# Side-chain replacements in an antibody Fv against a DUF2188 protein

The target is a DUF2188 domain-containing protein, possibly a single domain of it. Its site spans strands, a helix and nearby loops, mixing aromatic and aliphatic side chains with acidic ones.

Target sequence: MKKKLDDVWTVVYKDHDEEPMAFSYYSKTDAEIAKQTIEKSNGTQLVNEKEEVVGHIHLDWVYLIQGRLIKTD

Starting Fv: VH: QVQLQQSGAELVKPGASVKLSCKASGYTSTSYYMNWVRQRPEQGLEWIGWIYVKYGIAQYNEKFKGKATLTTDTSSSTAYMQLSRLTSEDSAVYFCARHTRRNYDIYWGQGTLVTVSA VL: DIVMTQSPATLSVTPGDRVSLSCRASQSISHSLHWYQQKSHESPRLLIKYRSTRASGIPSRFSGSGSGSDFTLSINSVEPEDVGVYYCQNNYQPHYTFGAGTKLELK

Binder residues are marked heavy or light and numbered sequentially along each chain, not by an antibody scheme; unmarked residues belong to the target. All structures and binding outcomes here are computed predictions, not measurements. Each step is compared with the working design, the best one up to that point.

## Step 1: heavy T30V and Y55K

Heavy T30 grazes L46, while heavy Y55 in CDR-H2 packs against Y13, I38 and I57 and hydrogen-bonds to D15. Replacing them with valine and lysine is predicted to be severely damaging, and the variant is dropped. No reliable pose emerges. Lysine may suit this largely hydrophobic patch poorly, though its effect is not isolated.

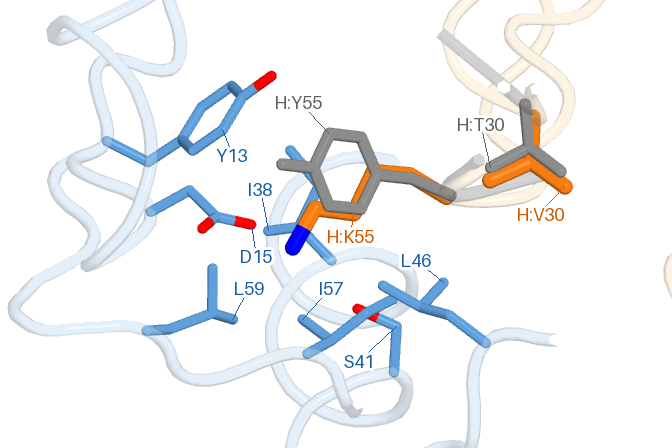
Heavy Y55K and T30V laid onto the earlier pose near Y13, D15, I38 and L46, with old side chains gray, new ones orange and target residues blue. Throughout, dashed lines are the polar contacts of just the one model drawn; the text goes by what most predictions agree on, which may be fewer bonds.

## Step 2: light I29V and S32Y

Neither light I29 nor light S32, both in CDR-L1, touches the target consistently. With valine and tyrosine there, computed binding goes up, and the variant becomes the working design. The new residues also lack steady contacts, so the interface offers no direct explanation.

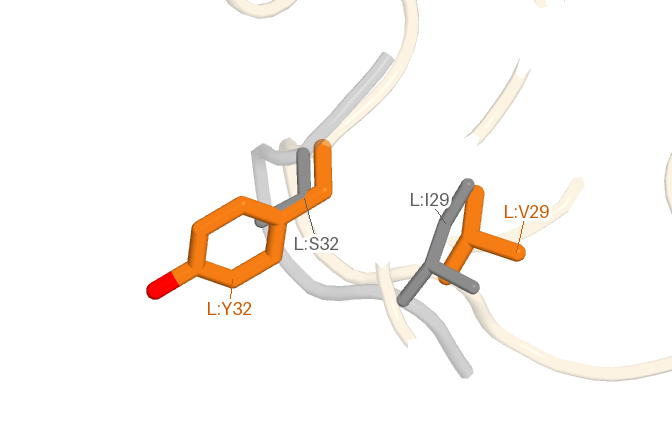
Light I29V and S32Y, with no target residue close enough to draw.

## Step 3: heavy R102K and light P94I

Heavy R102 in CDR-H3 forms a salt bridge with E19, and light P94 in CDR-L3 rests against S24 and Y26. The pair of replacements is expected to enhance affinity and is carried forward. Heavy K102 makes no lasting contact, whereas light I94 adds Y25 to the proline's partners. Broader nonpolar packing plausibly outweighs the lost salt bridge, but neither change is tested alone.

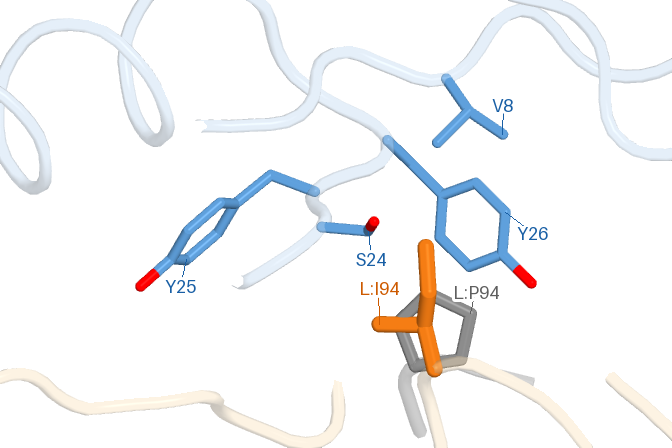
Light P94I beside V8, S24, Y25 and Y26.

## Step 4: heavy N103S

Heavy N103 in CDR-H3 has no regular partner on the target. Serine is predicted to be tolerated, scoring about the same, so the working design stands. It too makes no steady contact, which may explain the indifference. Elsewhere, a backbone hydrogen bond appears between heavy Y27 and E49, without evident benefit.

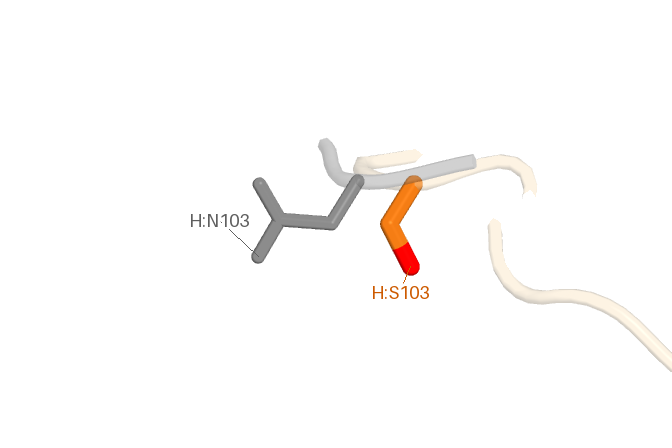
Heavy N103S, with no target residue within drawing range.

## Step 5: heavy Y27D and S31F

In CDR-H1, heavy Y27 lies against E49 and heavy S31 hydrogen-bonds to E18. Changing both is expected to hurt, and neither replacement is kept. Heavy D27 loses touch with E49, perhaps through repulsion between like charges. Heavy F31 reaches L46 but has no hydroxyl for E18, and the bond from heavy Y55 to D15 also disappears.

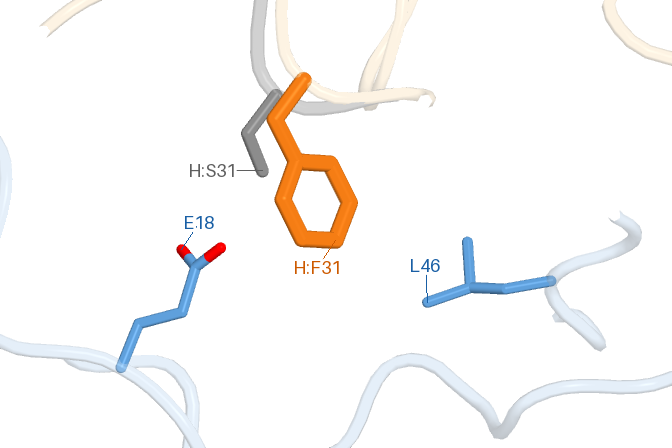
Heavy S31F with E18 and L46.

## Step 6: heavy Y52W and Y55L

Heavy Y52 sits on M21 and F23, and heavy Y55 combines packing on Y13, I38 and I57 with its bond to D15. In the prediction, the variant scores far below the working design and is discarded.

Heavy W52 keeps its packing and hydrogen-bonds to Y13; heavy I57 gains contact with A34, and heavy R101 bonds to the P20 backbone. Heavy L55 preserves the hydrophobic contacts but cannot bond to D15. Together with step 1, this suggests that the site favors both the ring and the hydroxyl of tyrosine, although tryptophan's bulk could share the blame.

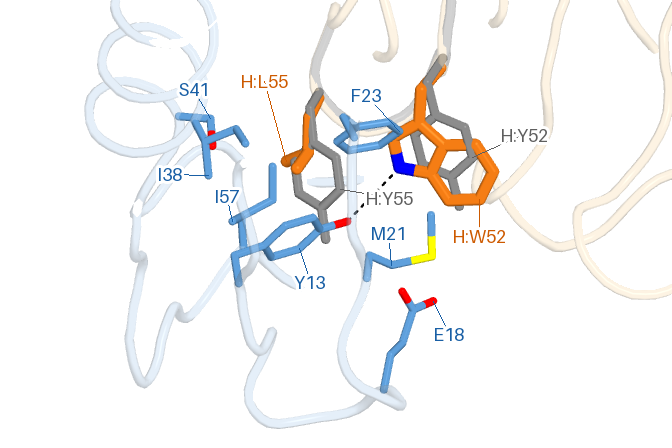
Heavy Y55L and Y52W among Y13, M21, F23, I38 and I57.

## Step 7: heavy Y52F and R101V

Heavy Y52 contacts M21 and F23, and heavy R101 in CDR-H3 also leans on M21. Computed binding goes down with these replacements, leaving the working design unchanged. Both new residues retain that packing, but heavy Y55 loses its bond to D15 and light Q93 leaves L69. The cost may therefore be indirect, through a small shift in the pose.

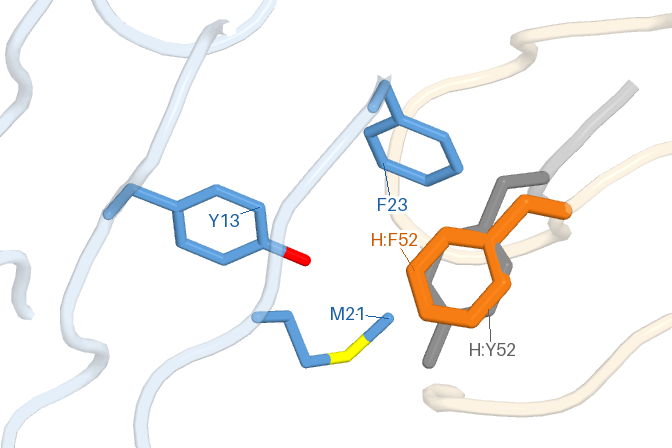
Heavy Y52F next to Y13, M21 and F23.

## Step 8: heavy Y52F and K54Q

Heavy Y52 covers M21 and F23, while heavy K54 forms salt bridges with D15 and E18 and lies along L46 and I57. This combination is expected to reduce affinity and is set aside.

Heavy F52 packs as before, but heavy Q54 retains only L46. The bonds from heavy S31 to E18 and heavy Y55 to D15 vanish, while heavy Y55 gains S41 and the heavy Y27 backbone bonds to E49. Removing a positive charge beside acidic residues is a likely cause, though heavy Y52F may contribute.

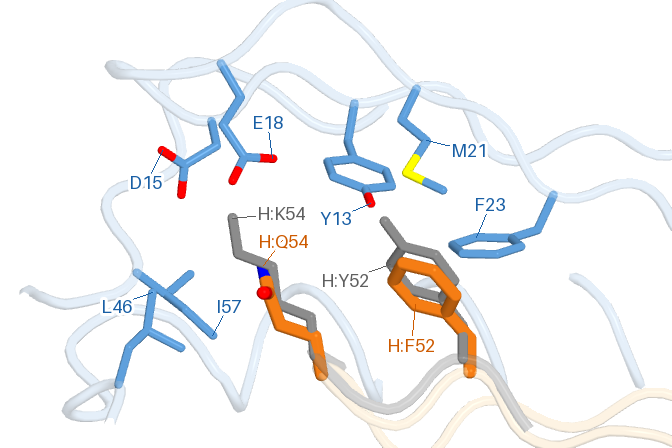
Heavy K54Q and Y52F near D15, E18, M21, F23, L46 and I57.

## Step 9: heavy S31Y

Tyrosine replaces heavy S31, the hydrogen-bond partner of E18. The change is predicted to be damaging and is not adopted. Heavy Y31 still bonds to E18 and now packs against it, yet heavy Y55 loses D15. The same loss accompanies phenylalanine in step 5, suggesting that a large ring here unsettles the neighboring polar contacts.

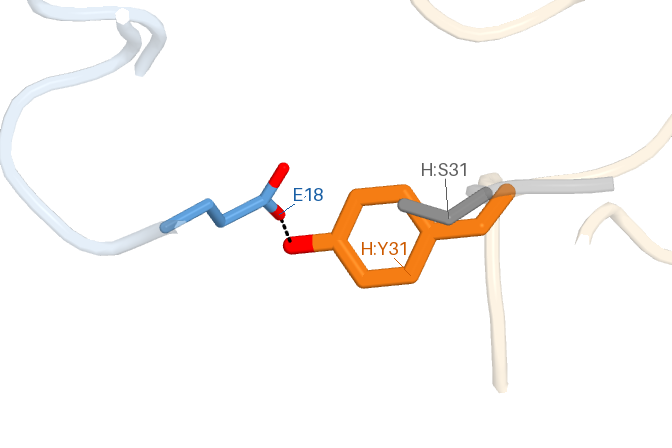
Heavy S31Y alongside E18.

## Step 10: heavy K54I and G56A

Heavy K54 pairs with D15 and E18 and packs on L46 and I57; heavy G56 only brushes T37. With isoleucine and alanine, computed binding falls sharply, so the working design stays. The pose is too uncertain to assign contacts. Lost charge pairing would agree with step 8, but replacing glycine may also strain the loop.

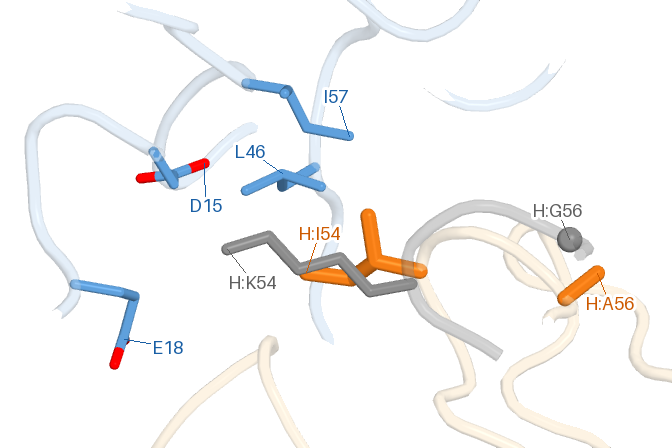
Heavy K54I and G56A in the region of D15, E18, L46 and I57.

## Step 11: heavy I57V

Heavy I57 in CDR-H2 nestles against F23 and the helix residues T37 and I38. Shortening it to valine is predicted to be advantageous, giving a new working design. Heavy V57 touches the same residues, so the contacts alone do not explain the gain. The smaller branched side chain may fit more easily between strand and helix.

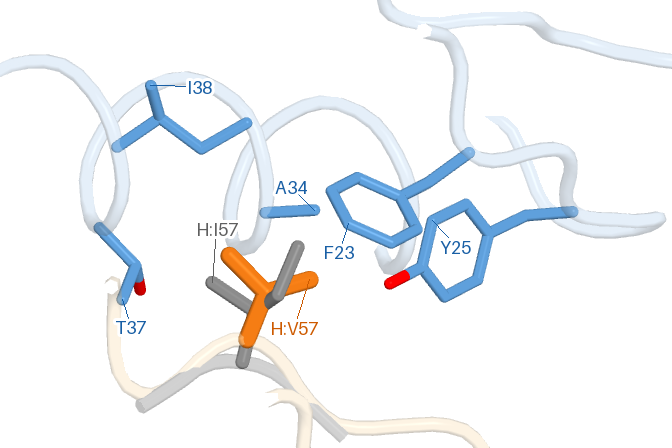
Heavy I57V among F23, Y25, A34, T37 and I38.

## Step 12: heavy Y52F and G56Y

Heavy Y52 now rests on F23, and heavy G56 is at the fringe of T37. The doubly replaced variant scores below the working design in predicted binding and is dropped. Heavy F52 contacts M21 and F23, while heavy Y56 merely skims T37, S41 and T44. The added ring apparently offers little packing in return for glycine's flexibility, though the missing hydroxyl at heavy position 52 could also matter.

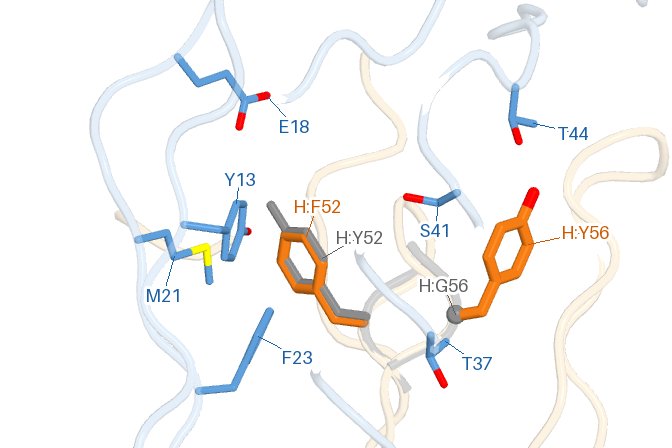
Heavy Y52F and G56Y with M21, F23, T37, S41 and T44.

## Step 13: heavy V57A and Q59A

Heavy V57 packs against F23, T37 and I38, and heavy Q59 hydrogen-bonds to the S24 backbone while lying on Y25. Trimming both to alanine is expected to hurt, and the originals remain. Heavy A57 loses T37, heavy A59 keeps only a faint touch on Y25, and heavy Y27 leaves E49. Alanine is probably too short to fill these spaces, and its side chain cannot hydrogen-bond.

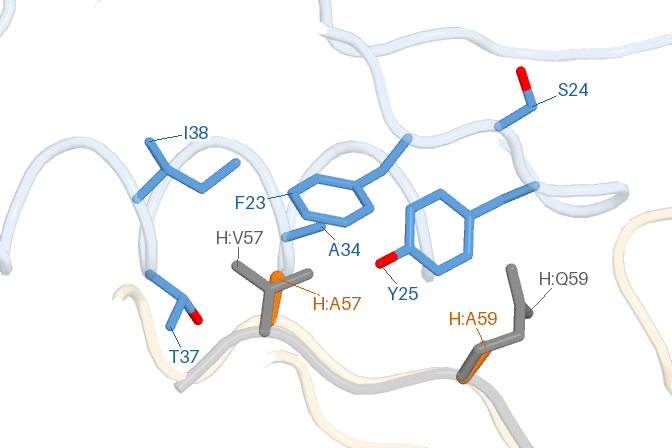
Heavy V57A and Q59A facing F23, S24, Y25, T37 and I38.

## Step 14: heavy V57M and light I94T

Heavy V57 meets F23, T37 and I38, while light I94 now spans V8, S24, Y25 and Y26. These replacements are expected to reduce affinity greatly and are rejected. The model finds no dependable pose. Methionine may be too long for a space that suits valine, threonine may be too polar for its patch, or both.

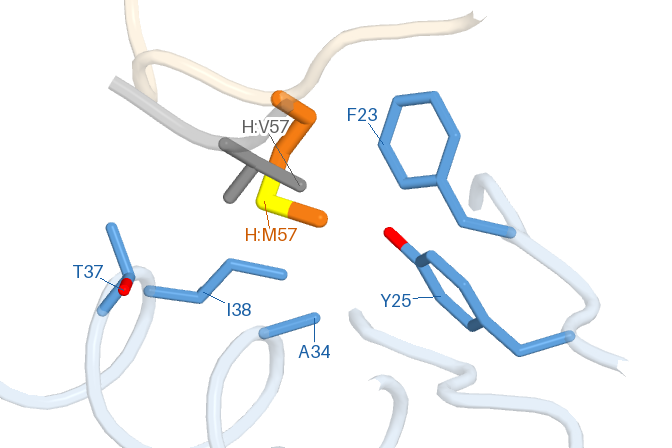
Heavy V57M in the vicinity of F23, Y25, A34, T37 and I38.

## Step 15: heavy Y27N and Q59V

Heavy Y27 contacts E49, and heavy Q59 engages the S24 backbone and Y25. Computed binding goes down steeply with asparagine and valine, and neither is retained. The placement of the Fv becomes uncertain. Valine cannot supply glutamine's hydrogen bond and asparagine lacks tyrosine's broad ring, so either could be responsible, in line with steps 5 and 13.

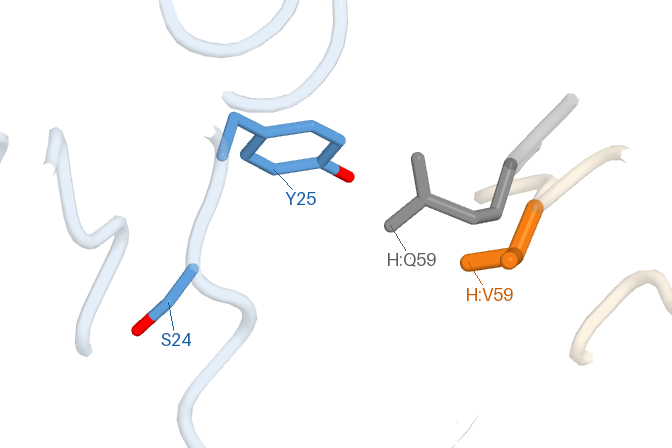
Heavy Q59V by S24 and Y25.

## The final design

The best design is the one from step 11, carrying heavy I57V and R102K with light I29V, S32Y and P94I. Its predicted binding is far above that of the start, and its interface is modelled with confidence.

Final Fv: VH: QVQLQQSGAELVKPGASVKLSCKASGYTSTSYYMNWVRQRPEQGLEWIGWIYVKYGVAQYNEKFKGKATLTTDTSSSTAYMQLSRLTSEDSAVYFCARHTRKNYDIYWGQGTLVTVSA VL: DIVMTQSPATLSVTPGDRVSLSCRASQSVSHYLHWYQQKSHESPRLLIKYRSTRASGIPSRFSGSGSGSDFTLSINSVEPEDVGVYYCQNNYQIHYTFGAGTKLELK

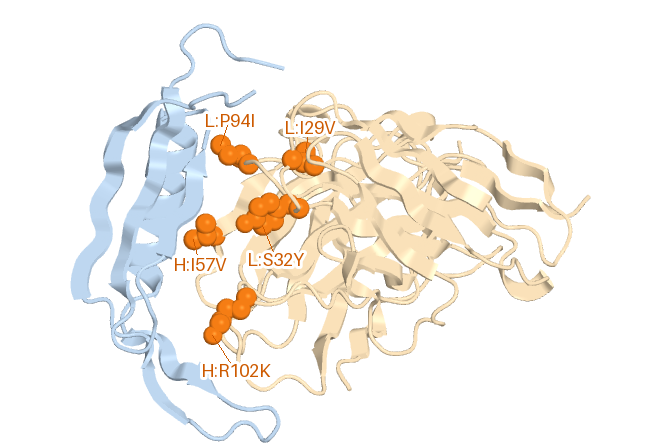
The final complex, with the target pale blue, the binder pale orange and side chains that differ from the start as orange spheres.

## What the target wants from a binder

The predictions favor an interface centered on CDR-H2. Heavy Y33, W50, Y52 and Y55 gather aromatic rings around F23, and heavy V57 supplies a compact branched side chain toward the helix. The acidic D15 and E18 appear to want a positive charge at heavy K54, flanked by hydroxyls from heavy Y55 and the small heavy S31.

Along the S24–Y26 stretch, the predictions favor a hydrogen-bonding glutamine at heavy position 59 and a hydrophobic residue such as light I94. Heavy G26 and Y27 meet E49, heavy R101 covers M21, and framework heavy K65 pairs with D30. The E19 salt bridge seems dispensable.

The predictions argue against large rings at heavy position 31, neutralizing heavy K54, shortening heavy Q59, and replacing heavy G56 or the tyrosines at heavy positions 27, 52 and 55. Apart from heavy S31Y, these warnings rest on paired replacements, so individual effects remain uncertain.